A tryptophan that follows two consecutive prolines in a loop was the most distinctive residue of this site on a DUF569 domain-containing protein from Pentapetalae. The site also included loop leucines and methionines and several arginines. The binder was a 91-residue minibinder. All structures and changes in binding described here came from computation, and none from measurement.

Target sequence: MEFFNQARAVRLKSLHDRYLAADEDGETVRQSRDGSSGGARWTVEIIPGNNHHIRLKSCYGKYLTASEEPFLLGMAGRKVIQDMPESVNDAAIDWEPRTEGFLVKLKTRRGKFLRANGRMPPWNNSVTHGISHRNVTQDWLLWEVDVMC

Starting binder sequence: HSSDEGVVNLEDLEDLGEEAIIYYAILMEVQELGEEEVSKKYGISKKELKEKLIELLNKLMEYFKKKYDEKSPRYINLKENLEIIIKFLKQ

The two are predicted to dock like this:
Amino acid sequence: MEFFNQARAVRLKSLHDRYLAADEDGETVRQSRDGSSGGARWTVEIIPGNNHHIRLKSCYGKYLTASEEPFLLGMAGRKVIQDMPESVNDAAIDWEPRTEGFLVKLKTRRGKFLRANGRMPPWNNSVTHGISHRNVTQDWLLWEVDVMC
Amino acid sequence: HSSDEGVVNLEDLEDLGEEAIIYYAILMEVQELGEEEVSKKYGISKKELKEKLIELLNKLMEYFKKKYDEKSPRYINLKENLEIIIKFLKQ
């Protein structure tokens, strides 16, 4: 919560030097090299009565969402999208910040993490929620937080 | 439970045999490490690696075709995802 309590918006940079970005299609979320785009800006919403979770809203007014749909056989995890929940109590839009030094992990209510996948096509530049089974992919769960106004 | 739709699970691989289990695990490593690192790890050419992975994926496609109705959304989704991966391995 440290980086998010006083932030109106954030930009999230993966250790692949790409930004979490909402696509103009109003559904897709992926990594983009263009950190200056509107899609890279995420409005931080604090949840009343919940000191552990935040919600992240795209410039298209949709929430960063942990979908249950597998991404390409689920090998890299399940899809992360932007979406409008039917209820303010939708657990799929709640993200728990977990600080690791100057970096953060973003944990779902089901114990998975926002994951920036690597460069291997067809998984390249995708964003999923999942875990890391290997030491070499543990850094894929880490994000640099740029606080924006 | 129904949350396993659109994935290849261990039972599917066991039905195809031990070689399928091995090469699916190798495909997971390719996704994480890339073709070059995996080729070095196993001492095989990138061409041979890709050929073996494509062979696995084709076997999975035939397996799911027999397991599910060819017109079912479940089979169509699995087939489409398998074909996407095959396409990129052929590049």
């Amino acid at each position: 919560m440290e980086f998010f309590n006083q932030a109106r918006a954030v930009r999230l940079k993966s250790l692949h030097d790409r930004y979490l970005a909402a696509d103009e299609d109003g559904e897709t979320v992926r990594q983009s090299r263009d950190g200056s785009s509107g899609g890279a800006r995420w409005t931080v919403e604090i949840i009343p009565g919940n000191n552990h979770h935040i919600r992240l809203k795209s410039c298209y007014g949709k929430y960063l969402t942990a979908s249950e749909e597998p991404f390409l056989l689920g090998m890299a995890g399940r899809k992360v999208i932007q979406d409008m929940p039917e209820s303010v109590n939708d657990a799929a839009i709640d993200w728990e910040p977990r600080t690791e030094g100057f970096l953060v992990k973003l944990k779902t209510r089901r114990g998975k993490f926002l994951r920036a996948n690597g460069r291997m096509p067809p998984w390249n530049n995708s964003v999923t929620h999942g875990i890391s089974h290997r030491n070499v992919t543990q850094d894929w769960l880490l994000w640099e937080v740029d606080v924006m106004c | 439970h129904s949350s396993d739709e659109g994935v290849v699970n261990l039972e599917d691989l066991e039905d195809l045999g031990e070689e399928a289990i091995i090469y699916y695990a190798i495909l997971m490593e390719v996704q994480e490490l890339g073709e070059e690192e995996v080729s070095k790890k196993y001492g095989i050419s990138k061409k041979e690696l890709k050929e073996k992975l494509i062979e696995l994926l084709n076997k999975l496609m035939e397996y799911f075709k027999k397991k599910y109705d060819e017109k079912s959304p479940r089979y169509i989704n699995l087939k489409e995802n398998l074909e996407i991966i095959i396409k990129f391995l052929k590049q």

In the starting model, binder helix 2 laid Y24, L27 and M28 against target M75, V30 against target M120, and Q31 against target A76 and W123, while its E29 and E32 formed salt bridges with target R134. Binder helix 5 used N81, L82, I84, I85 and F88 to cover target L72, L73, P121, P122 and W123. The binder's N-terminal loop reached target P70, L73 and R78. Each candidate was compared with the baseline, meaning the best design up to that point.

The first candidate, Q31K with L82I and F88A, was computed to be strongly unfavorable. It could not be placed reliably on the target, so its contacts were unknown. Alanine removed the ring that had covered target P121 and P122, a plausible cost, although the substitutions facing target W123 and L73 may also have contributed.

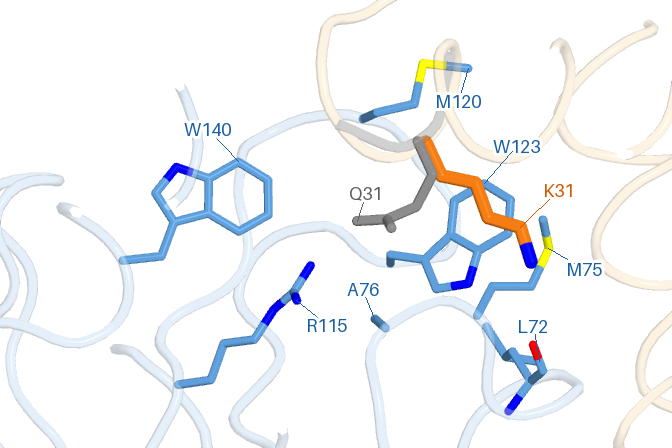
Q31K is overlaid on the baseline pose near target A76, R115 and W123, with the old side chain gray, the new one orange and target residues blue. These views use one predicted model apiece and draw its polar contacts as dashes; the text follows the consensus of the predictions, so the two can differ.

E29L, Q31E and F88Y together came out behind in the prediction. Binder L29 still touched target R134 but could not form the salt bridge. Binder E31 kept target W123, lost A76 and paired with R115, while binder Y88 stayed on the prolines. The new charge pair may not have repaid those losses, and the starting design was kept.

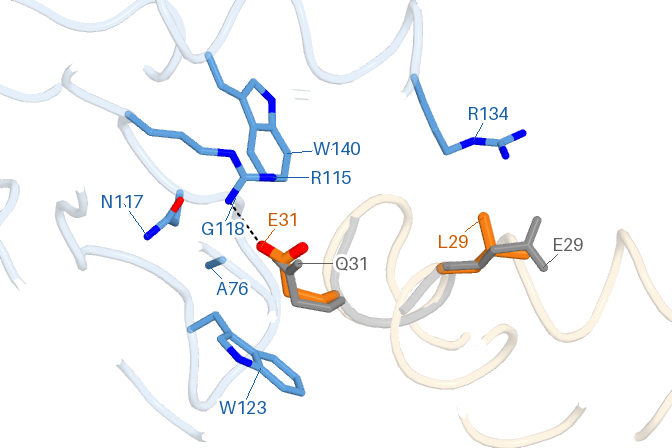
Q31E and E29L are shown with target A76, R115, W123 and R134.

Y24W, M28N and E32D, all in helix 2, were predicted to be harmless but brought no gain, and were not retained. The larger W24 reached target L73 as well as M75, N28 exchanged target M75 for a hydrogen bond to R134, and D32 paired with both target R115 and R134. Binder E29 lost its salt bridge and L33 left target V136, so gains and losses may have cancelled.

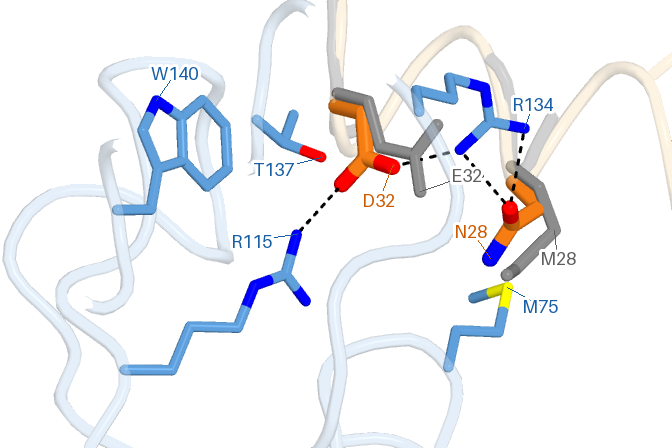
E32D and M28N are shown with target M75, R115, R134 and W140.

Pairing Q31N with E32R was predicted to be very harmful, and no dependable pose emerged. Arginine put a positive charge where binder E32 had paired with target R134, making repulsion a likely cause. The shorter asparagine may also have fallen short of target A76 and W123.

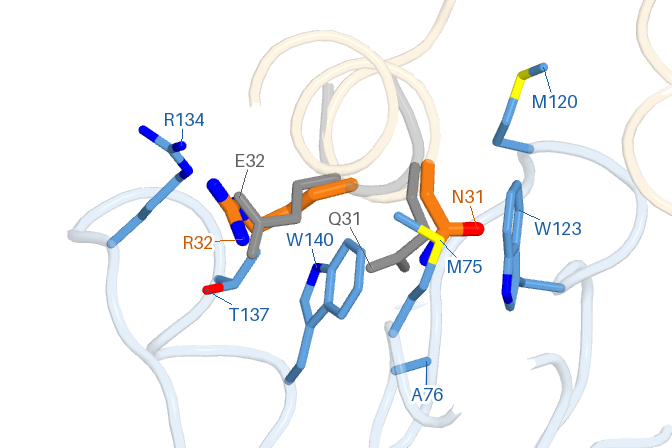
Q31N and E32R are overlaid on the baseline pose beside target A76, W123 and R134.

The helix 5 substitutions L78I and N81W came out far behind in the prediction. Binder L78 had only grazed target L73, whereas N81 had rested against both target L72 and L73. Tryptophan may have been too bulky for that space, but the candidate's placement was too uncertain to confirm this.

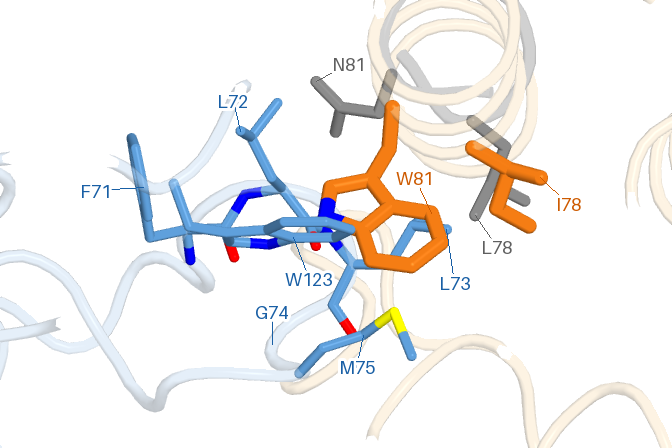
N81W and L78I are superimposed on the baseline pose near target L72 and L73.

A candidate carrying G6L, V7Y and F88W was computed to be highly unfavorable. In the binder's loop, L6 lost glycine's slight contact with target P70, L73 and G74, while Y7 kept valine's partners. Binder W88 stayed on the prolines, added target M120 and hydrogen bonded to the P121 backbone. These contacts did not explain so large a drop, though the loop may have needed glycine's flexibility.

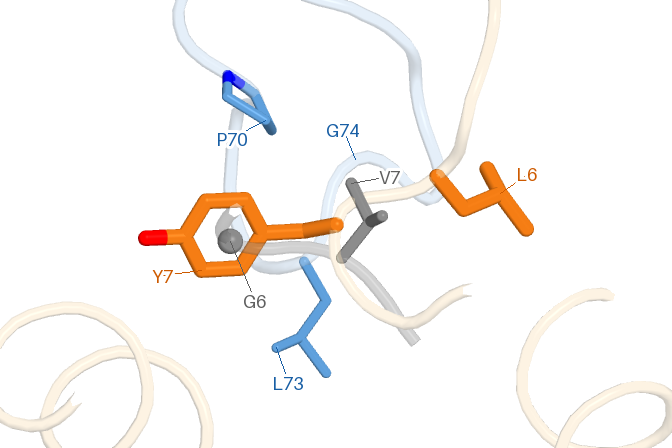
V7Y and G6L appear beside target P70, L73 and G74.

Q31F with G34I was predicted to be severely harmful, leaving no trustworthy model of the complex. Phenylalanine replaced a polar side chain beside target A76 and W123, and isoleucine replaced a loop glycine that had brushed target M120. Either crowding or strain in the turn after helix 2 could have been responsible.

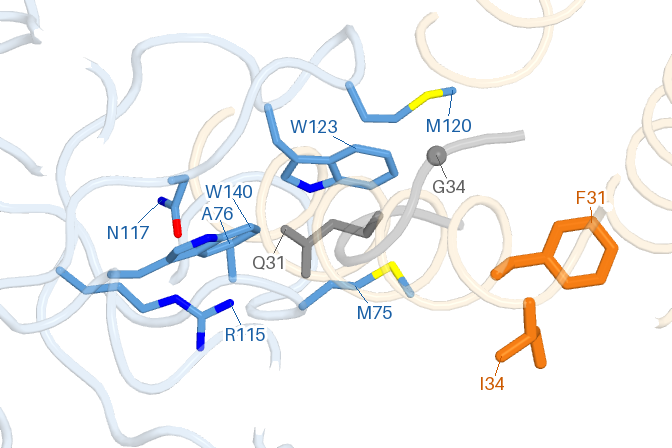
Q31F and G34I are laid onto the baseline pose near target A76, M120 and W123.

The combination of Q31G and N81E fell far behind in the prediction, with no reliable binding geometry. Glycine removed the side chain that had met target A76 and W123, and it tends to destabilize helices. Glutamate brought a longer, charged group to target L72 and L73. Their effects could not be separated.

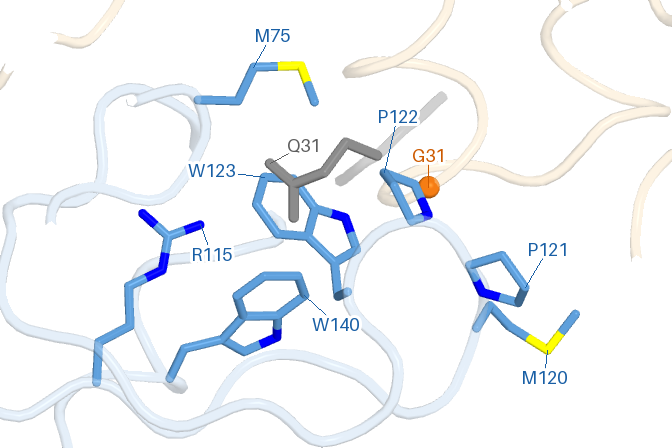
Q31G is shown with target M75, R115, M120 and W123.

For A25L with I85M, the computed effect was strongly unfavorable, and the pose was unresolved. Binder A25 had made no steady target contact, so leucine there may have disturbed the binder's own packing. Binder I85 had sat against target L73 and W123, where flexible methionine may have fitted less well than branched isoleucine.

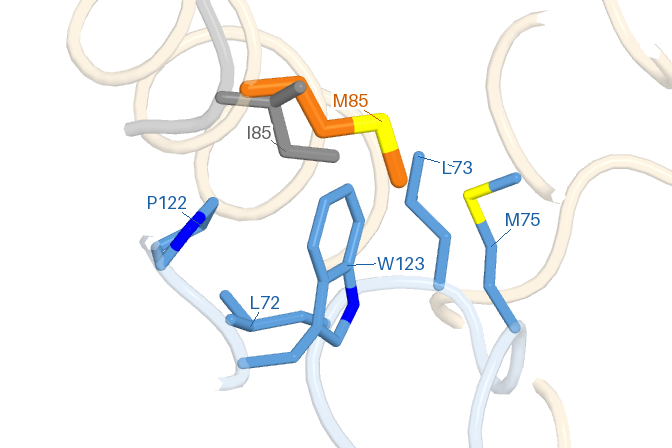
I85M is overlaid on the baseline pose among target L73, P122 and W123.

M28L, L82I and I85M were jointly predicted to be very harmful. The original side chains had contacted target M75, L73 and W123, and their replacements could not be located with confidence. All remained hydrophobic, suggesting that shape mattered too. Both L82I and I85M had appeared in earlier large losses, but neither was tested alone.

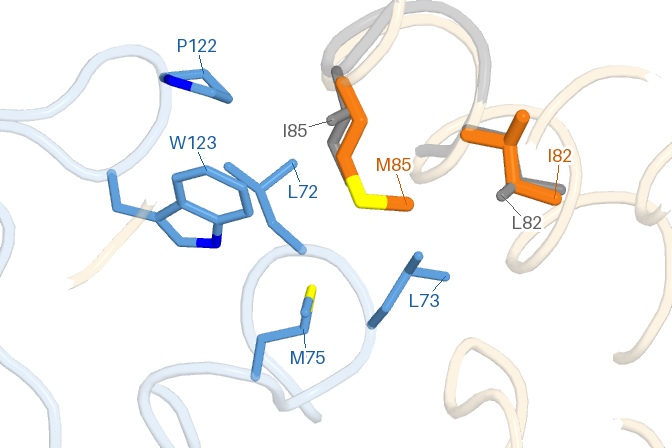
I85M and L82I are superimposed on the baseline pose near target L73, M75 and W123.

E5Y with F88L came out far behind in the prediction and gave no credible pose. Binder E5 had only skimmed target P70, while F88 had covered target P121 and P122. Aromatic faces stack well against proline rings, so loss of the phenyl ring seemed the likelier cause.

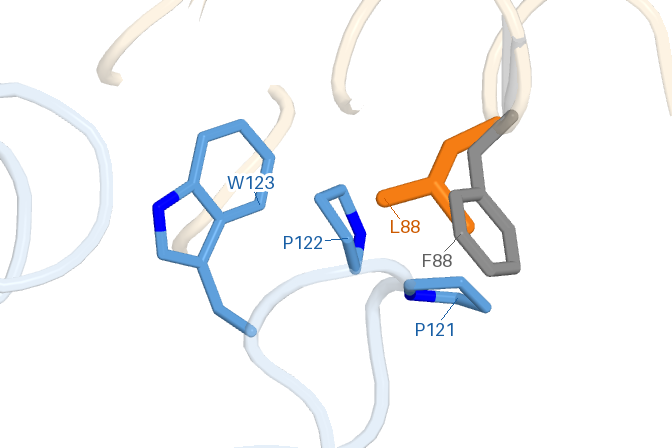
F88L is laid onto the baseline pose beside target P121, P122 and W123.

V30Y with E37V was computed to be favorable. Binder Y30 kept valine's contact with target M120 and extended to W123, while position 37 made no steady target contact before or after. Binder E32 gained a salt bridge with target R115 and a backbone hydrogen bond to R119. In exchange, binder V7 left target L73, binder L33 left target V136, and E29 lost its salt bridge. An aromatic ring spanning methionine and tryptophan plausibly explained the gain, although an indirect effect of E37V could not be excluded. Both substitutions entered the baseline.

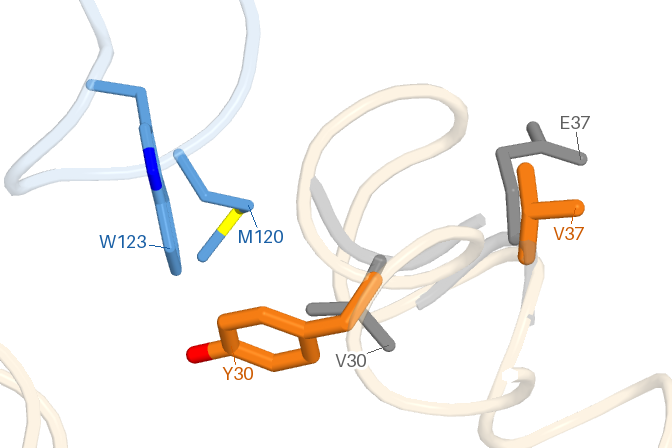
V30Y and E37V are shown with target M120 and W123.

Against this baseline, E5P, L33R and N81D came out about level in the prediction and were not adopted. Binder P5 had no steady target contact, and R33 sat near the like charge of target R134. Binder D81 kept target L72 and L73 and hydrogen bonded to the L73 backbone. Target R78 exchanged its hydrogen bond with binder S3 for a salt bridge with binder D4, and binder E32 lost target R115. The changes appeared to offset one another.

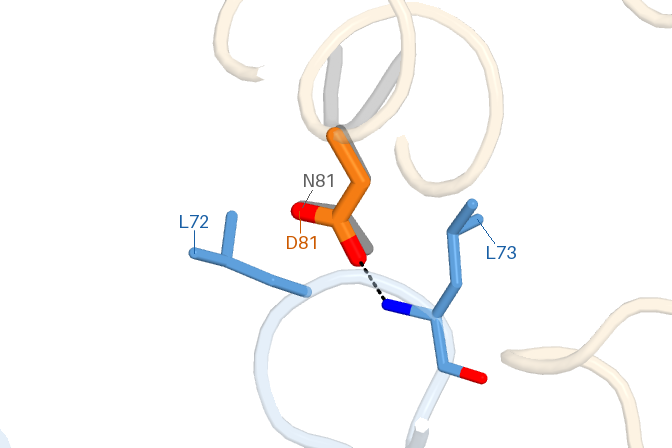
N81D appears next to target L72 and L73.

The set E29N, I84T and F88L was predicted to be highly harmful, and its position on the target was uncertain. Binder E29 had by then been only marginally in contact with target R134. The likelier costs lay in helix 5, where threonine offered less nonpolar surface to target L72 and P122, and leucine again removed the ring over the prolines.

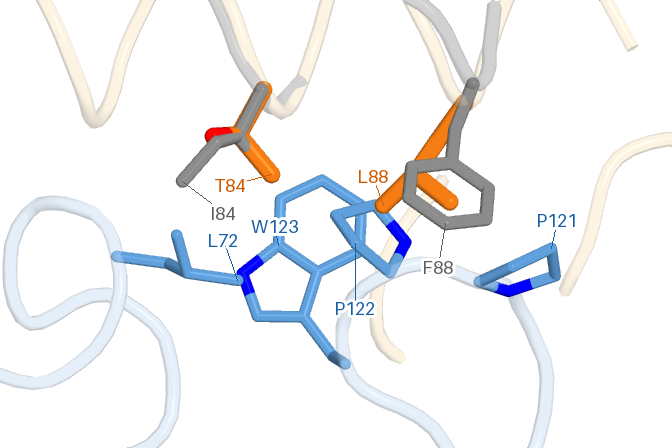
F88L and I84T are overlaid on the baseline pose near target L72, P121 and P122.

Combining Q31K, E32D and F88L was computed to be strongly unfavorable. The substitutions altered binder residues facing target W123, the R115 and R134 pair, and the prolines, respectively. No new contacts could be assigned reliably, but the result matched every earlier candidate lacking an aromatic residue at position 88.

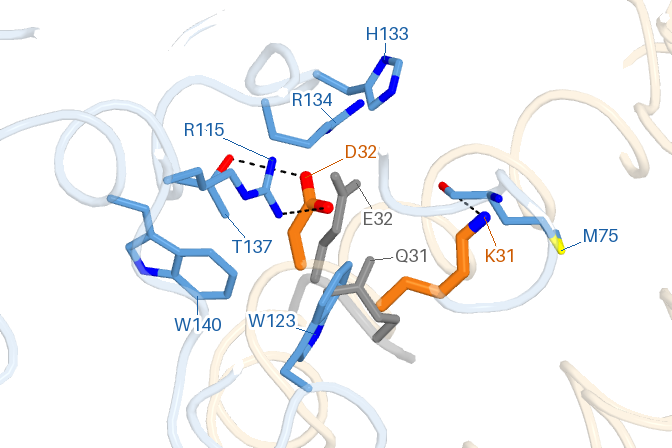
E32D and Q31K are shown with target M75, R115, W123 and R134.

V7I with M28H was predicted to be roughly neutral, so the baseline stood. Binder I7 kept target P70, regained L73 and formed a hydrogen bond with it between backbones. Binder H28 stayed against target M75 and hydrogen bonded to its backbone and to target R134. Losses may have balanced these gains, as binder V8 left target L73 and binder Y30 left target W123.

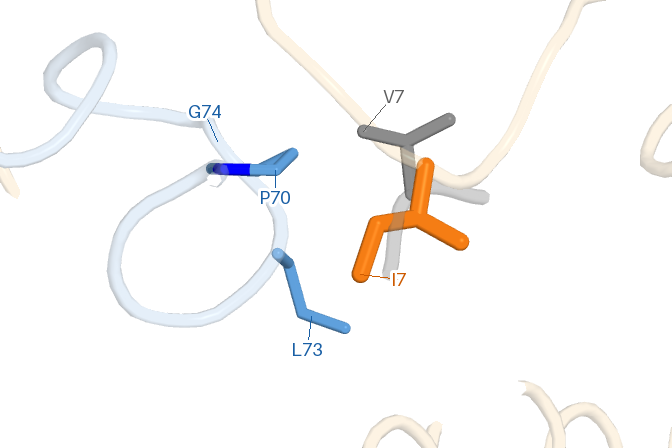
V7I is shown beside target P70, L73 and G74.

Q31K, E32D and E35D together came out ahead in the prediction and were carried forward. Binder K31 kept target W123 and exchanged A76 for M75, hydrogen bonding to the M75 backbone despite the nearby positive charge of target R115. Lysine's long nonpolar stem and donor tip may have suited that spot. Binder D32 preserved glutamate's contacts, including the salt bridges, and D35 stayed on target M120. Elsewhere, binder V7 regained target L73 and binder Y24 left target M75. No single substitution could be credited. However, Q31K and E32D had fared far worse on the same baseline with F88L in place of E35D, which pointed to F88L as the likely cause of that loss.

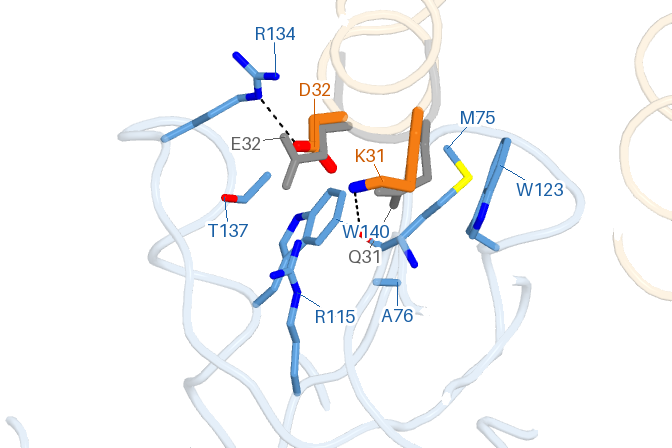
Q31K and E32D are shown with target M75, A76, R115, W123 and R134.

This candidate was the best design overall. It carried V30Y, Q31K, E32D, E35D and E37V, came out ahead of the starting binder in the prediction, and had a confidently modelled interface.

Final binder sequence: HSSDEGVVNLEDLEDLGEEAIIYYAILMEYKDLGDEVVSKKYGISKKELKEKLIELLNKLMEYFKKKYDEKSPRYINLKENLEIIIKFLKQ

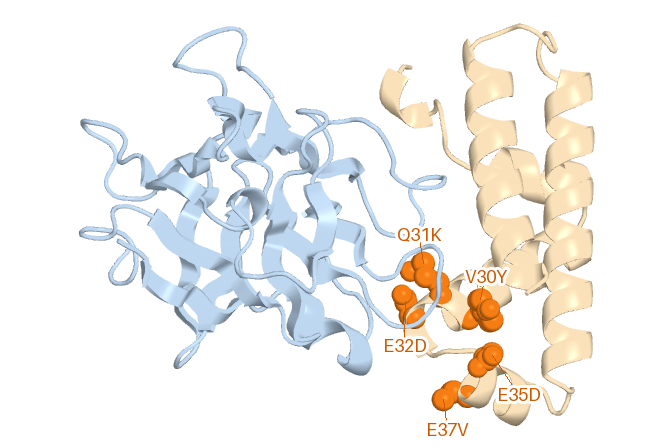
The whole final complex is shown with the target pale blue, the binder pale orange and the side chains that differ from the start as orange spheres.

Overall, the predictions favored a binder that covered the target's nonpolar loops with two helices and offered an acid to its arginines. On helix 2, they favored tyrosine at position 30 against target M120 and W123, lysine or glutamine at 31 beside target W123, and aspartate or glutamate at 32 for target R115 and R134. Binder L27 and M28 covered target M75, although hydrogen-bonding residues at 28 were tolerated. On helix 5, they favored a small polar residue at 81, the original L82, I84 and I85 against target L72, L73, P122 and W123, and phenylalanine at 88 over the prolines.

Because substitutions were always made in groups, these preferences remained inferences. The predictions argued against a nonaromatic residue at binder position 88, arginine at 32, glycine, asparagine or phenylalanine at 31, tryptophan or glutamate at 81, reshaping of 82, 84 and 85, and bulky replacements for G6 and G34.